# Side-chain replacements in a minibinder against a DUF1853 family protein

A tyrosine, its broad aromatic ring carried on a helix next to an arginine, marks the binding site on the target, a DUF1853 family protein from *Undibacterium*.

Target sequence: MENFQARFHHEWQHLQDAHVRSLAWILTSPGLLARHSPLWQEQIASLVLPDKASLHAWLLQLDQQPSALHEALNLHKQRRLGHYAENLLGFYLRHHGLLYAHGLQVHGKGGGGGTVGEFDFLLHQADDLVHWEIATKFYLLETGADASHIPDLYDYLGPNLADTLGSKMQKIFHQQLVLSQHPEAQKILPKKVLAAQALIKGWLFYRQSQMAAGLIEGLAAEHCRGYWWTLSEIEQLAIPYALILPRLQWLAPAQCAPDAVMEKGDLREVLQRYFLGDNTPVMLAIMSKHGKVMQEFCRGMVVPDDWLARAGEQRRRHRTV

Starting minibinder, 63 residues: SYVERLVNDFDDSGSTFHKERTEFFKMVLRYRKSGKITDDQFLKLFRKLFGFDPDSKHPFDDI

Computed backbone of the complex, before any changes:
Amino acid sequence: MENFQARFHHEWQHLQDAHVRSLAWILTSPGLLARHSPLWQEQIASLVLPDKASLHAWLLQLDQQPSALHEALNLHKQRRLGHYAENLLGFYLRHHGLLYAHGLQVHGKGGGGGTVGEFDFLLHQADDLVHWEIATKFYLLETGADASHIPDLYDYLGPNLADTLGSKMQKIFHQQLVLSQHPEAQKILPKKVLAAQALIKGWLFYRQSQMAAGLIEGLAAEHCRGYWWTLSEIEQLAIPYALILPRLQWLAPAQCAPDAVMEKGDLREVLQRYFLGDNTPVMLAIMSKHGKVMQEFCRGMVVPDDWLARAGEQRRRHRTV
Amino acid sequence: SYVERLVNDFDDSGSTFHKERTEFFKMVLRYRKSGKITDDQFLKLFRKLFGFDPDSKHPFDDI
């Protein structure tokens, strides 16, 4: 069986522009959440895509002349991954004429920037509206040593250990998706909001022994998966070619020219030096040669060696009532 | 300095981005080995090249 990276490259390896490849990923990648799990109460957004030939032709045309996409992304001003992903989806929705509003704020009675909330997207649906929230999330599974513990969504920890997948989904589904019901929102909405839904994309990262853990309630079986390793562990792996991925290139599987990859010796020195002064995890793509290009075979987050101990402490905190 | 000019002139748009990034890091590693770049300068350049604001607390705040 081929992994997601192989399937993505088979479909999209002809695209050269990194942002067009990110757009292809936003549109076509599997989401993180199981659409029909009772946990989500049928509030998982589903993109309606054009037929395959039309989508391929459109993305190829963008790849040949990507300036309109690059301008819409506003890359010199907006470098945050969440805004980048929103702008990718917004570009598509605008192309289809579906977009009523992007980033509409709802202000509270105090008026002084006291935002009650913000709609990521309001979409046209006949004479009414649909509310969509998009998130692109990256979490690492850490379950601890208790063999009797059944893994759940709160065992997926953010790379900076500030949240969990479980806690983030609670915020999205119970706070963000209810915004249209707020009295202040109803004052500014011109039409009825028929549904509120979330599009949750991203990558989940696993220890080698847990990579097949696909039966956690609420998660889609086919979500994008990678590994996580400590710095010490990555130094023990036989990695012939790698890329350290910049944040805005975390979405799609990487593809590059053969002379763009970093070999093991240089990779080791860069990572060792980096982690002496910074403990922020790094996204690493392991690359293999395919014809004239290098393609991501798998990916993972490299964490500092003390991350595991800190993760255990934060996982317990995120689970307490 | 020479390294700071290289970072400021770095064009991170387009399809060659990874090659230029890798070549730049190889040069930076050579310069650090010779004592021309401090550890703090290396970290600032690393953060800039991977989408971190060098003065930002956490690059994952919006994820």
């Amino acid at each position: 069986m081929e992994n997601f990276q192989a399937r993505f490259h088979h479909e999209w390896q002809h695209l050269q522009d990194a942002h067009v490849r990110s757009l292809a990923w936003i549109l076509t990648s599997p989401g993180l959440l199981a659409r029909h799990s009772p946990l989500w109460q049928e509030q998982i957004a589903s993109l309606v895509l054009p037929d395959k030939a039309s989508l391929h032709a459109w993305l190829l045309q963008l790849d040949q002349q990507p300036s309109a996409l690059h301008e819409a992304l506003n890359l010199h001003k907006q470098r945050r991954l969440g805004h980048y992903a929103e702008n990718l989806l917004g570009f598509y929705l605008r192309h289809h004429g579906l977009l009523y509003a992007h980033g509409l704020q709802v202000h509270g009675k105090g008026g002084g920037g006291g935002t009650v909330g913000e709609f990521d997207f309001l979409l046209h649906q006949a004479d009414d509206l649909v509310h969509w929230e998009i998130a692109t999330k990256f979490y690492l599974l850490e379950t601890g040593a208790d063999a009797s513990h059944i893994p759940d969504l709160y065992d997926y920890l953010g790379p900076n250990l500030a949240d969990t997948l479980g806690s983030k989904m609670q915020k999205i589904f119970h706070q963000q998706l209810v915004l249209s019901q707020h009295p202040e929102a109803q004052k500014i909405l011109p039409k009825k909001v028929l549904a509120a839904q979330a599009l949750i994309k991203g990558w989940l990262f696993y220890r080698q022994s847990q990579m097949a853990a696909g039966l956690i309630e609420g998660l889609a079986a086919e979500h994008c998966r990678g590994y996580w390793w400590t710095l010490s562990e990555i130094e023990q792996l036989a990695i012939p070619y790698a890329l350290i991925l910049p944040r805005l290139q975390w979405l799609a599987p990487a593809q590059c020219a053969p002379d763009a990859v970093m070999e093991k010796g240089d990779l080791r020195e860069v990572l060792q030096r980096y982690f002496l002064g910074d403990n922020t995890p790094v996204m690493l793509a392991i690359m293999s040669k395919h014809g004239k290009v290098m393609q991501e075979f798998c990916r993972g987050m490299v964490v500092p060696d003390d991350w595991l101990a800190r993760a255990g402490e934060q996982r317990r905190r995120h689970r307490t009532v | 300095s020479y390294v700071e000019r290289l970072v400021n002139d770095f064009d991170d748009s387009g399809s060659t981005f990874h090659k230029e990034r890798t070549e730049f890091f190889k040069m930076v590693l050579r310069y650090r080995k010779s004592g021309k770049i401090t550890d703090d300068q290396f970290l600032k350049l690393f953060r800039k090249l991977f989408g971190f604001d060098p003065d930002s607390k956490h690059p994952f705040d919006d994820i």

The binder's third helix lies against this tyrosine, Tyr274, while its second helix and C-terminal loop cover neighbouring surface. All structures and binding outcomes here are computed, and none has been checked by experiment. Each mutant is built from and compared with the incumbent, the best design so far.

## Phe50Asp

Phe50Asp raises predicted affinity, and the mutant becomes the incumbent. In helix 3, the phenylalanine rests against target Ile244 and Pro246; aspartate gives up this packing but keeps the backbone hydrogen bond with target Arg247. Binder Arg21 gains a hydrogen bond to the backbone of target Ile244, and binder Thr22 reaches target Met262, so removing the ring may let helix 2 settle closer.

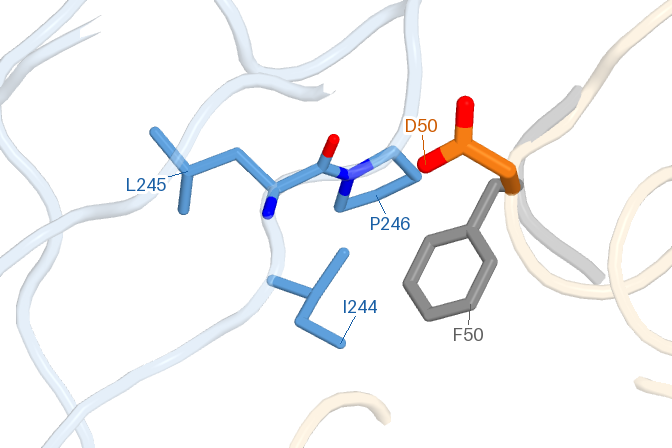
Phe50Asp beside target Ile244 and Pro246, with the old side chain gray, the new one orange and target residues blue. Here and below, any dashes link polar atoms that lie close in one sampled model; the text goes by what most predictions agree on, which may be fewer bonds.

## Arg21Ile and Phe25Met

Predicted affinity falls sharply with Arg21Ile and Phe25Met. In the incumbent's helix 2, the arginine contacts target Ile244 and Pro246, and the phenylalanine covers target Ile244, Met262 and Val270. The mutant cannot be placed reliably. Losing either the arginine's hydrogen bond or the ring's nonpolar surface could be responsible.

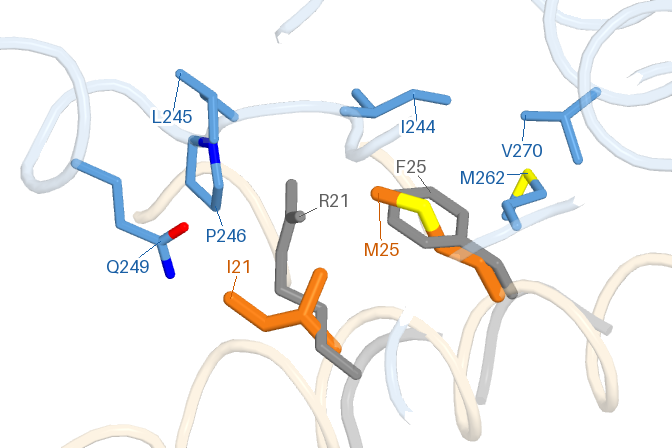
Arg21Ile and Phe25Met with target Ile244, Pro246, Met262 and Val270.

## Ser13Gln and Pro59Leu

Together, Ser13Gln and Pro59Leu lower predicted affinity. The serine in helix 1 only grazes the target, whereas the loop proline meets target Thr280 and makes a backbone hydrogen bond to target Arg247. Neither new residue holds a contact, and binder Asp12 loses its salt bridge with target Arg79. Proline's rigidity may help position the loop, though its effect is not isolated.

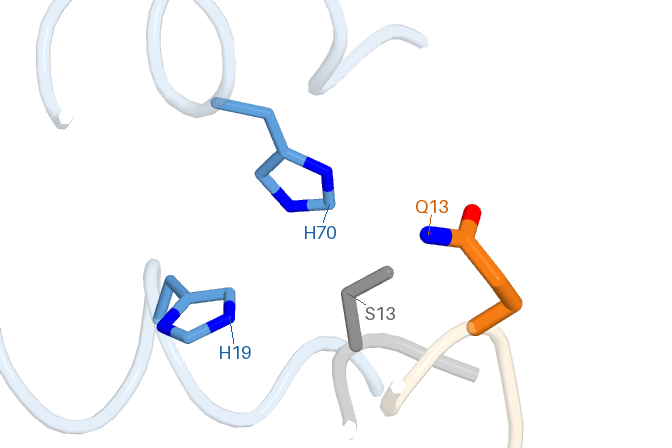
Ser13Gln with target His19 and His70.

## His18Glu and Leu49His

The mutant carrying His18Glu and Leu49His shows a steep fall in predicted affinity. Binder His18, in helix 2, nestles against target Leu243 and Cys256, while binder Leu49, in helix 3, just brushes target Pro246. No dependable complex emerges. Placing a carboxylate against nonpolar side chains is a plausible cause, but either replacement may contribute.

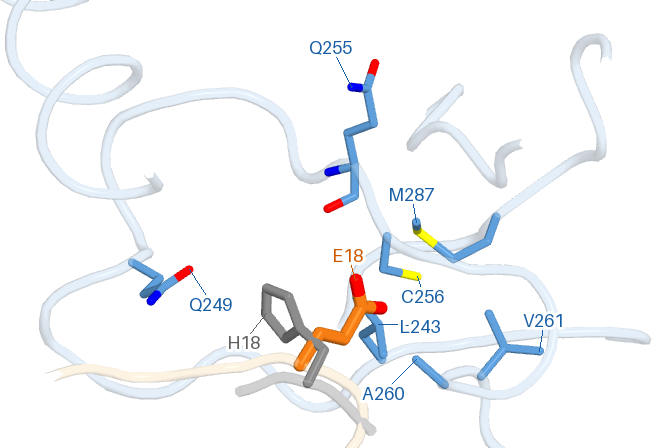
His18Glu, laid onto the earlier design's pose, with target Leu243, Gln249 and Cys256.

## Phe52Trp

Phe52Trp leaves predicted affinity about level and is not kept. The phenylalanine, in the loop after helix 3, leans on target Arg247; tryptophan only skims that residue and target Asp278. The larger ring appears to add nothing useful.

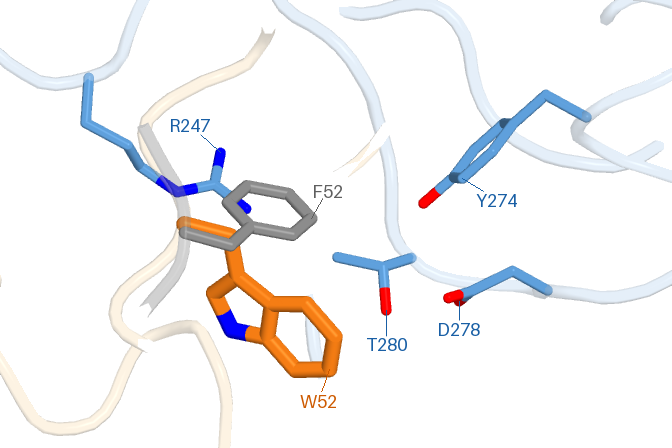
Phe52Trp with target Arg247, Asp278 and Thr280.

## Phe42Leu and Phe52Ser

With Phe42Leu and Phe52Ser, predicted affinity hardly moves, and the incumbent stands. The leucine in helix 3 retains target Arg273 but loses Tyr274, and the serine scarcely reaches target Arg247. New salt bridges, from binder Lys26 and Asp39 to target Asp266 and Arg273 respectively, may offset the lost packing. Neither ring seems essential.

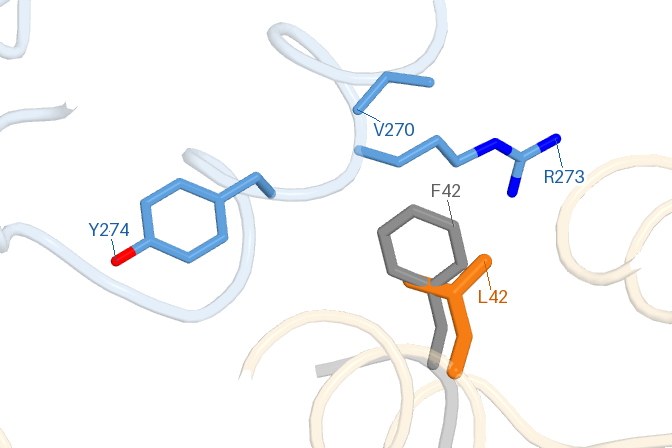
Phe42Leu with target Val270, Arg273 and Tyr274.

## Lys33Tyr and Leu43Trp

A large fall in predicted affinity follows Lys33Tyr and Leu43Trp. The helix 2 lysine forms a salt bridge with target Glu269, and the helix 3 leucine fits against target Tyr274 and Gly277. The mutant's placement is uncertain. Tyrosine cannot supply the charge, and a rigid indole may crowd the target helix, but these effects cannot be separated.

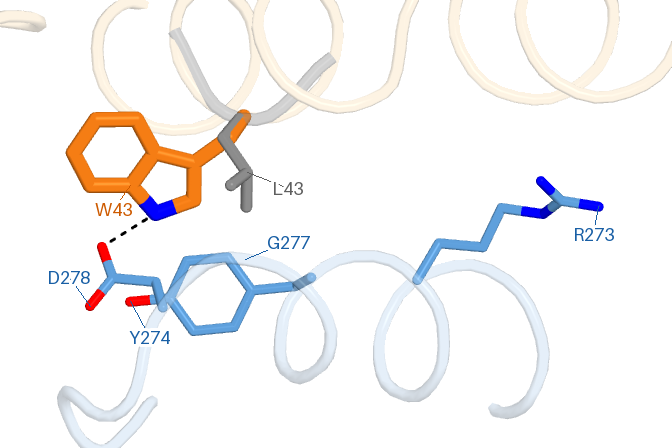
Leu43Trp with target Tyr274, Gly277 and Asp278.

## Phe46Lys

Phe46Lys alone sends predicted affinity far down. From helix 3, the phenylalanine occupies a hydrophobic patch formed by target Ile244, Val270, Tyr274 and Val282. The mutant has no well-defined binding mode, probably because lysine removes the ring and brings a charge where water is excluded.

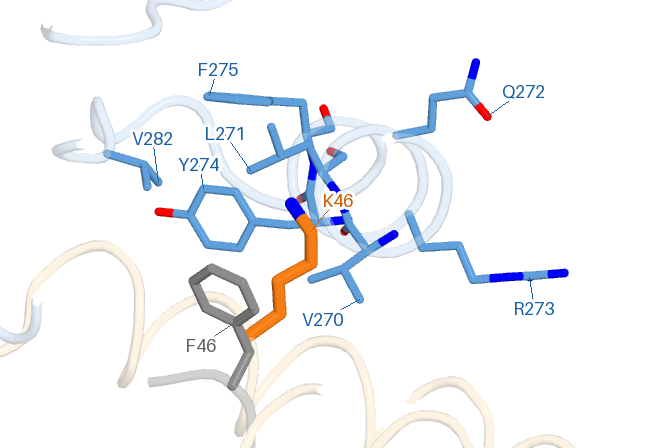
Phe46Lys, laid onto the earlier design's pose, with target Val270, Tyr274 and Val282.

## Phe25Asn

Predicted affinity falls heavily with Phe25Asn. Small, polar asparagine is a poor substitute for a ring spanning target Ile244, Met262 and Val270, and the modelled complex becomes unreliable. This single replacement shows that binder position 25 matters independently of position 21.

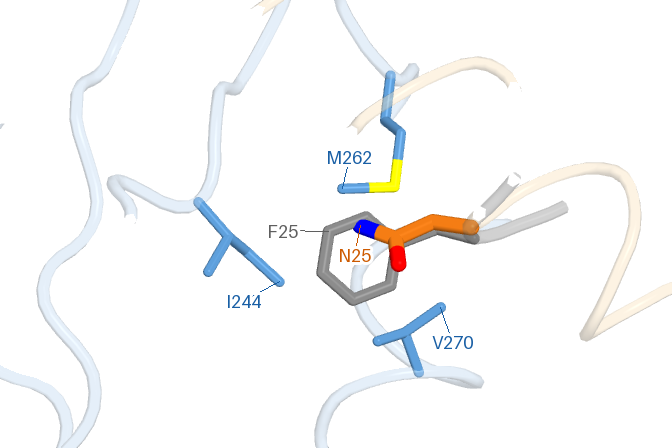
Phe25Asn with target Ile244, Met262 and Val270.

## Lys19Arg and Phe46Val

Combining Lys19Arg with Phe46Val makes predicted affinity fall. In helix 2, arginine reproduces the lysine's salt bridge with target Asp259 and its contact with target Ala260. Valine, however, keeps only a glancing touch on target Tyr274. An underfilled hydrophobic patch is the likelier cause, suggesting that binder position 46 needs size as well as nonpolar character.

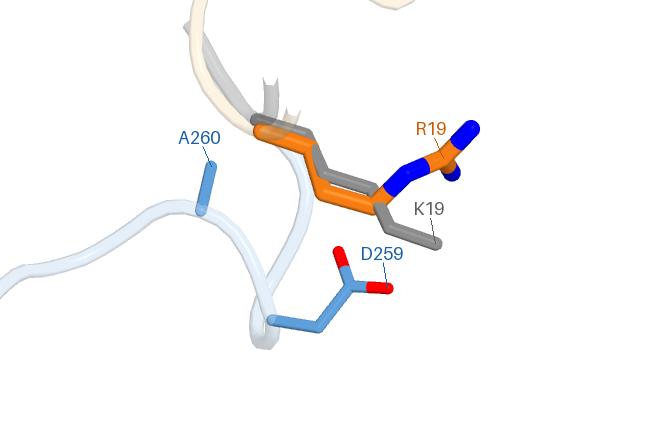
Lys19Arg with target Asp259 and Ala260.

## Leu49Tyr and Phe52Leu

Leu49Tyr and Phe52Leu reduce predicted affinity. Their own contacts do not explain why: as before, the first marginally touches target Pro246 and the second lies against target Arg247. Elsewhere, binder Leu29 loses target Val270, and binder Phe42 exchanges target Tyr274 for Val270, perhaps reflecting a shift of the helices.

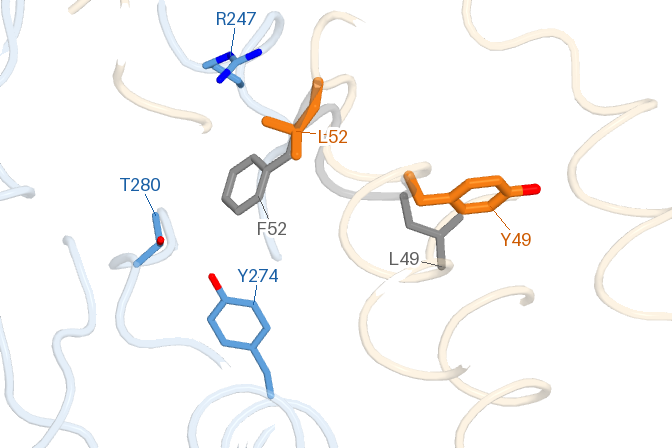
Leu49Tyr and Phe52Leu with target Arg247, Tyr274 and Thr280.

## Asp11Val and Leu43Arg

Predicted affinity rises greatly with Asp11Val and Leu43Arg, and both are carried forward. Binder position 11, in helix 1, has no lasting target contact in either form. The arginine preserves the leucine's packing against target Tyr274 and Gly277 and adds a salt bridge with target Asp278. Its flexible stem and charged tip, which tryptophan lacks, plausibly suit this site, although the pair shares the credit. Meanwhile, binder Thr16 engages target Ala18, His19 and Gln249, as binder Phe17 leaves target Pro246 and Gln249 and binder Arg21 loses its hydrogen bond.

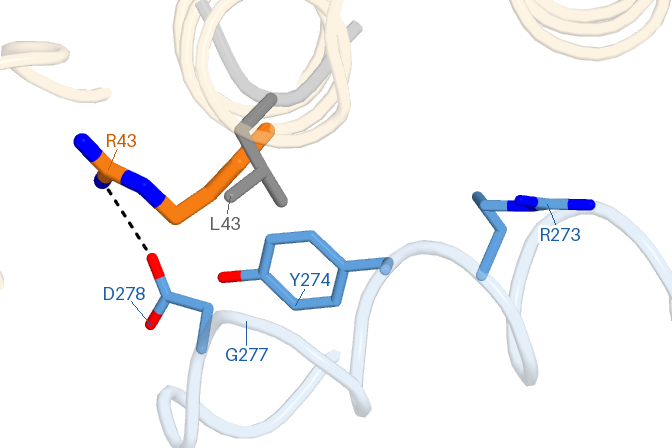
Leu43Arg with target Tyr274, Gly277 and Asp278.

## Thr22Asp

Thr22Asp causes a severe fall in predicted affinity. The helix 2 threonine hydrogen-bonds to the backbone of target Ala260 and sits against target Met262. No trustworthy arrangement is found for the mutant. Aspartate lacks both the hydroxyl and the methyl group, and nearby target Asp259 may repel it.

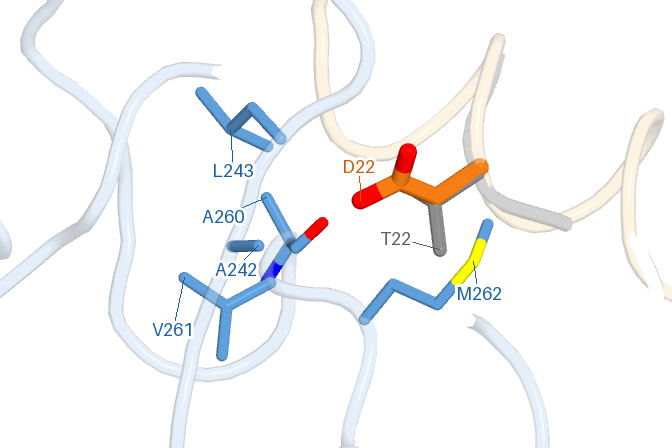
Thr22Asp, laid onto the earlier design's pose, with target Ala260, Val261 and Met262.

## Phe17Ser and Asp50Gln

With Phe17Ser and Asp50Gln, predicted affinity rises, giving a new incumbent. The contacts offer no clear reason: binder loop position 17 remains disengaged, and glutamine keeps the backbone hydrogen bond with target Arg247. Removing an idle hydrophobic ring may help, as may a neutral polar side chain at binder position 50.

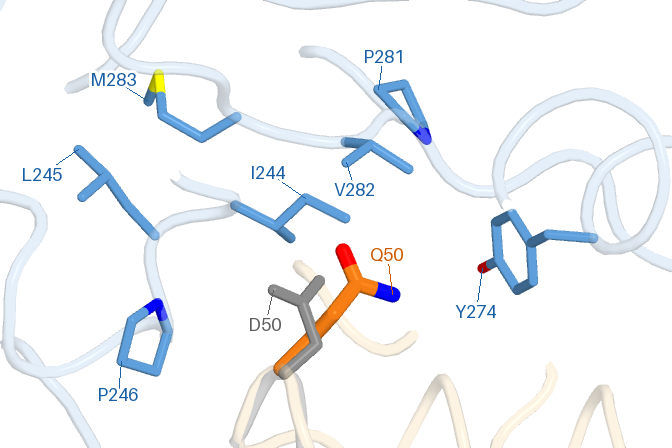
Asp50Gln with target Ile244, Pro246 and Val282.

## The design with Asp11Val, Phe17Ser, Leu43Arg and Phe50Gln

This incumbent is the best of the series, with a confidently modelled interface and predicted affinity far above that of the starting design.

Final sequence: SYVERLVNDFVDSGSTSHKERTEFFKMVLRYRKSGKITDDQFRKLFRKLQGFDPDSKHPFDDI

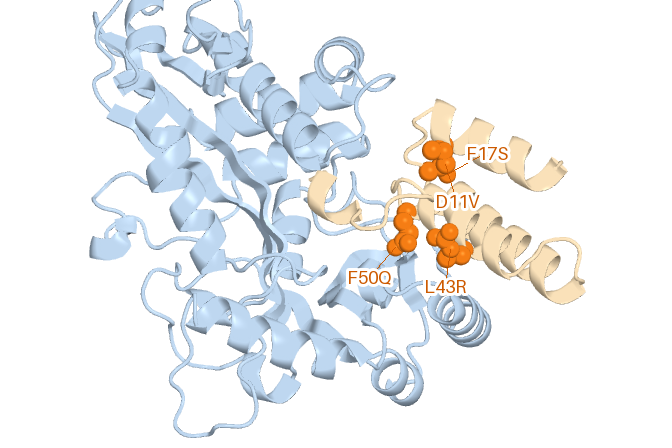
The whole final complex, with the target pale blue, the binder pale orange and side chains that differ from the start as orange spheres.

## What the target wants from a binder

The predictions favor large hydrophobic side chains at binder positions 25 and 46, where phenylalanines together cover target Ile244, Met262, Val270, Tyr274 and Val282. Beside this core, they favor binder His18 against target Leu243 and Cys256, and the small hydrogen-bonding Thr22 against target Ala260.

Complementary charges line the modelled rim: binder Lys19 pairs with target Asp259, binder Lys33 with target Glu269, binder Asp39 with target Arg273, and binder Arg43 and Arg47 with target Asp278. Binder position 50 bonds through its backbone and does well with a polar side chain, while binder Pro59 and Phe60 lay the tail against target Thr280. Binder positions 42 and 52 tolerate some variation.

The predictions argue against charged or small residues in the binder's aromatic core and against aspartate at position 22. Less certainly, because these replacements come only in pairs, they disfavor glutamate at binder position 18, tryptophan at 43 and loss of the proline at 59.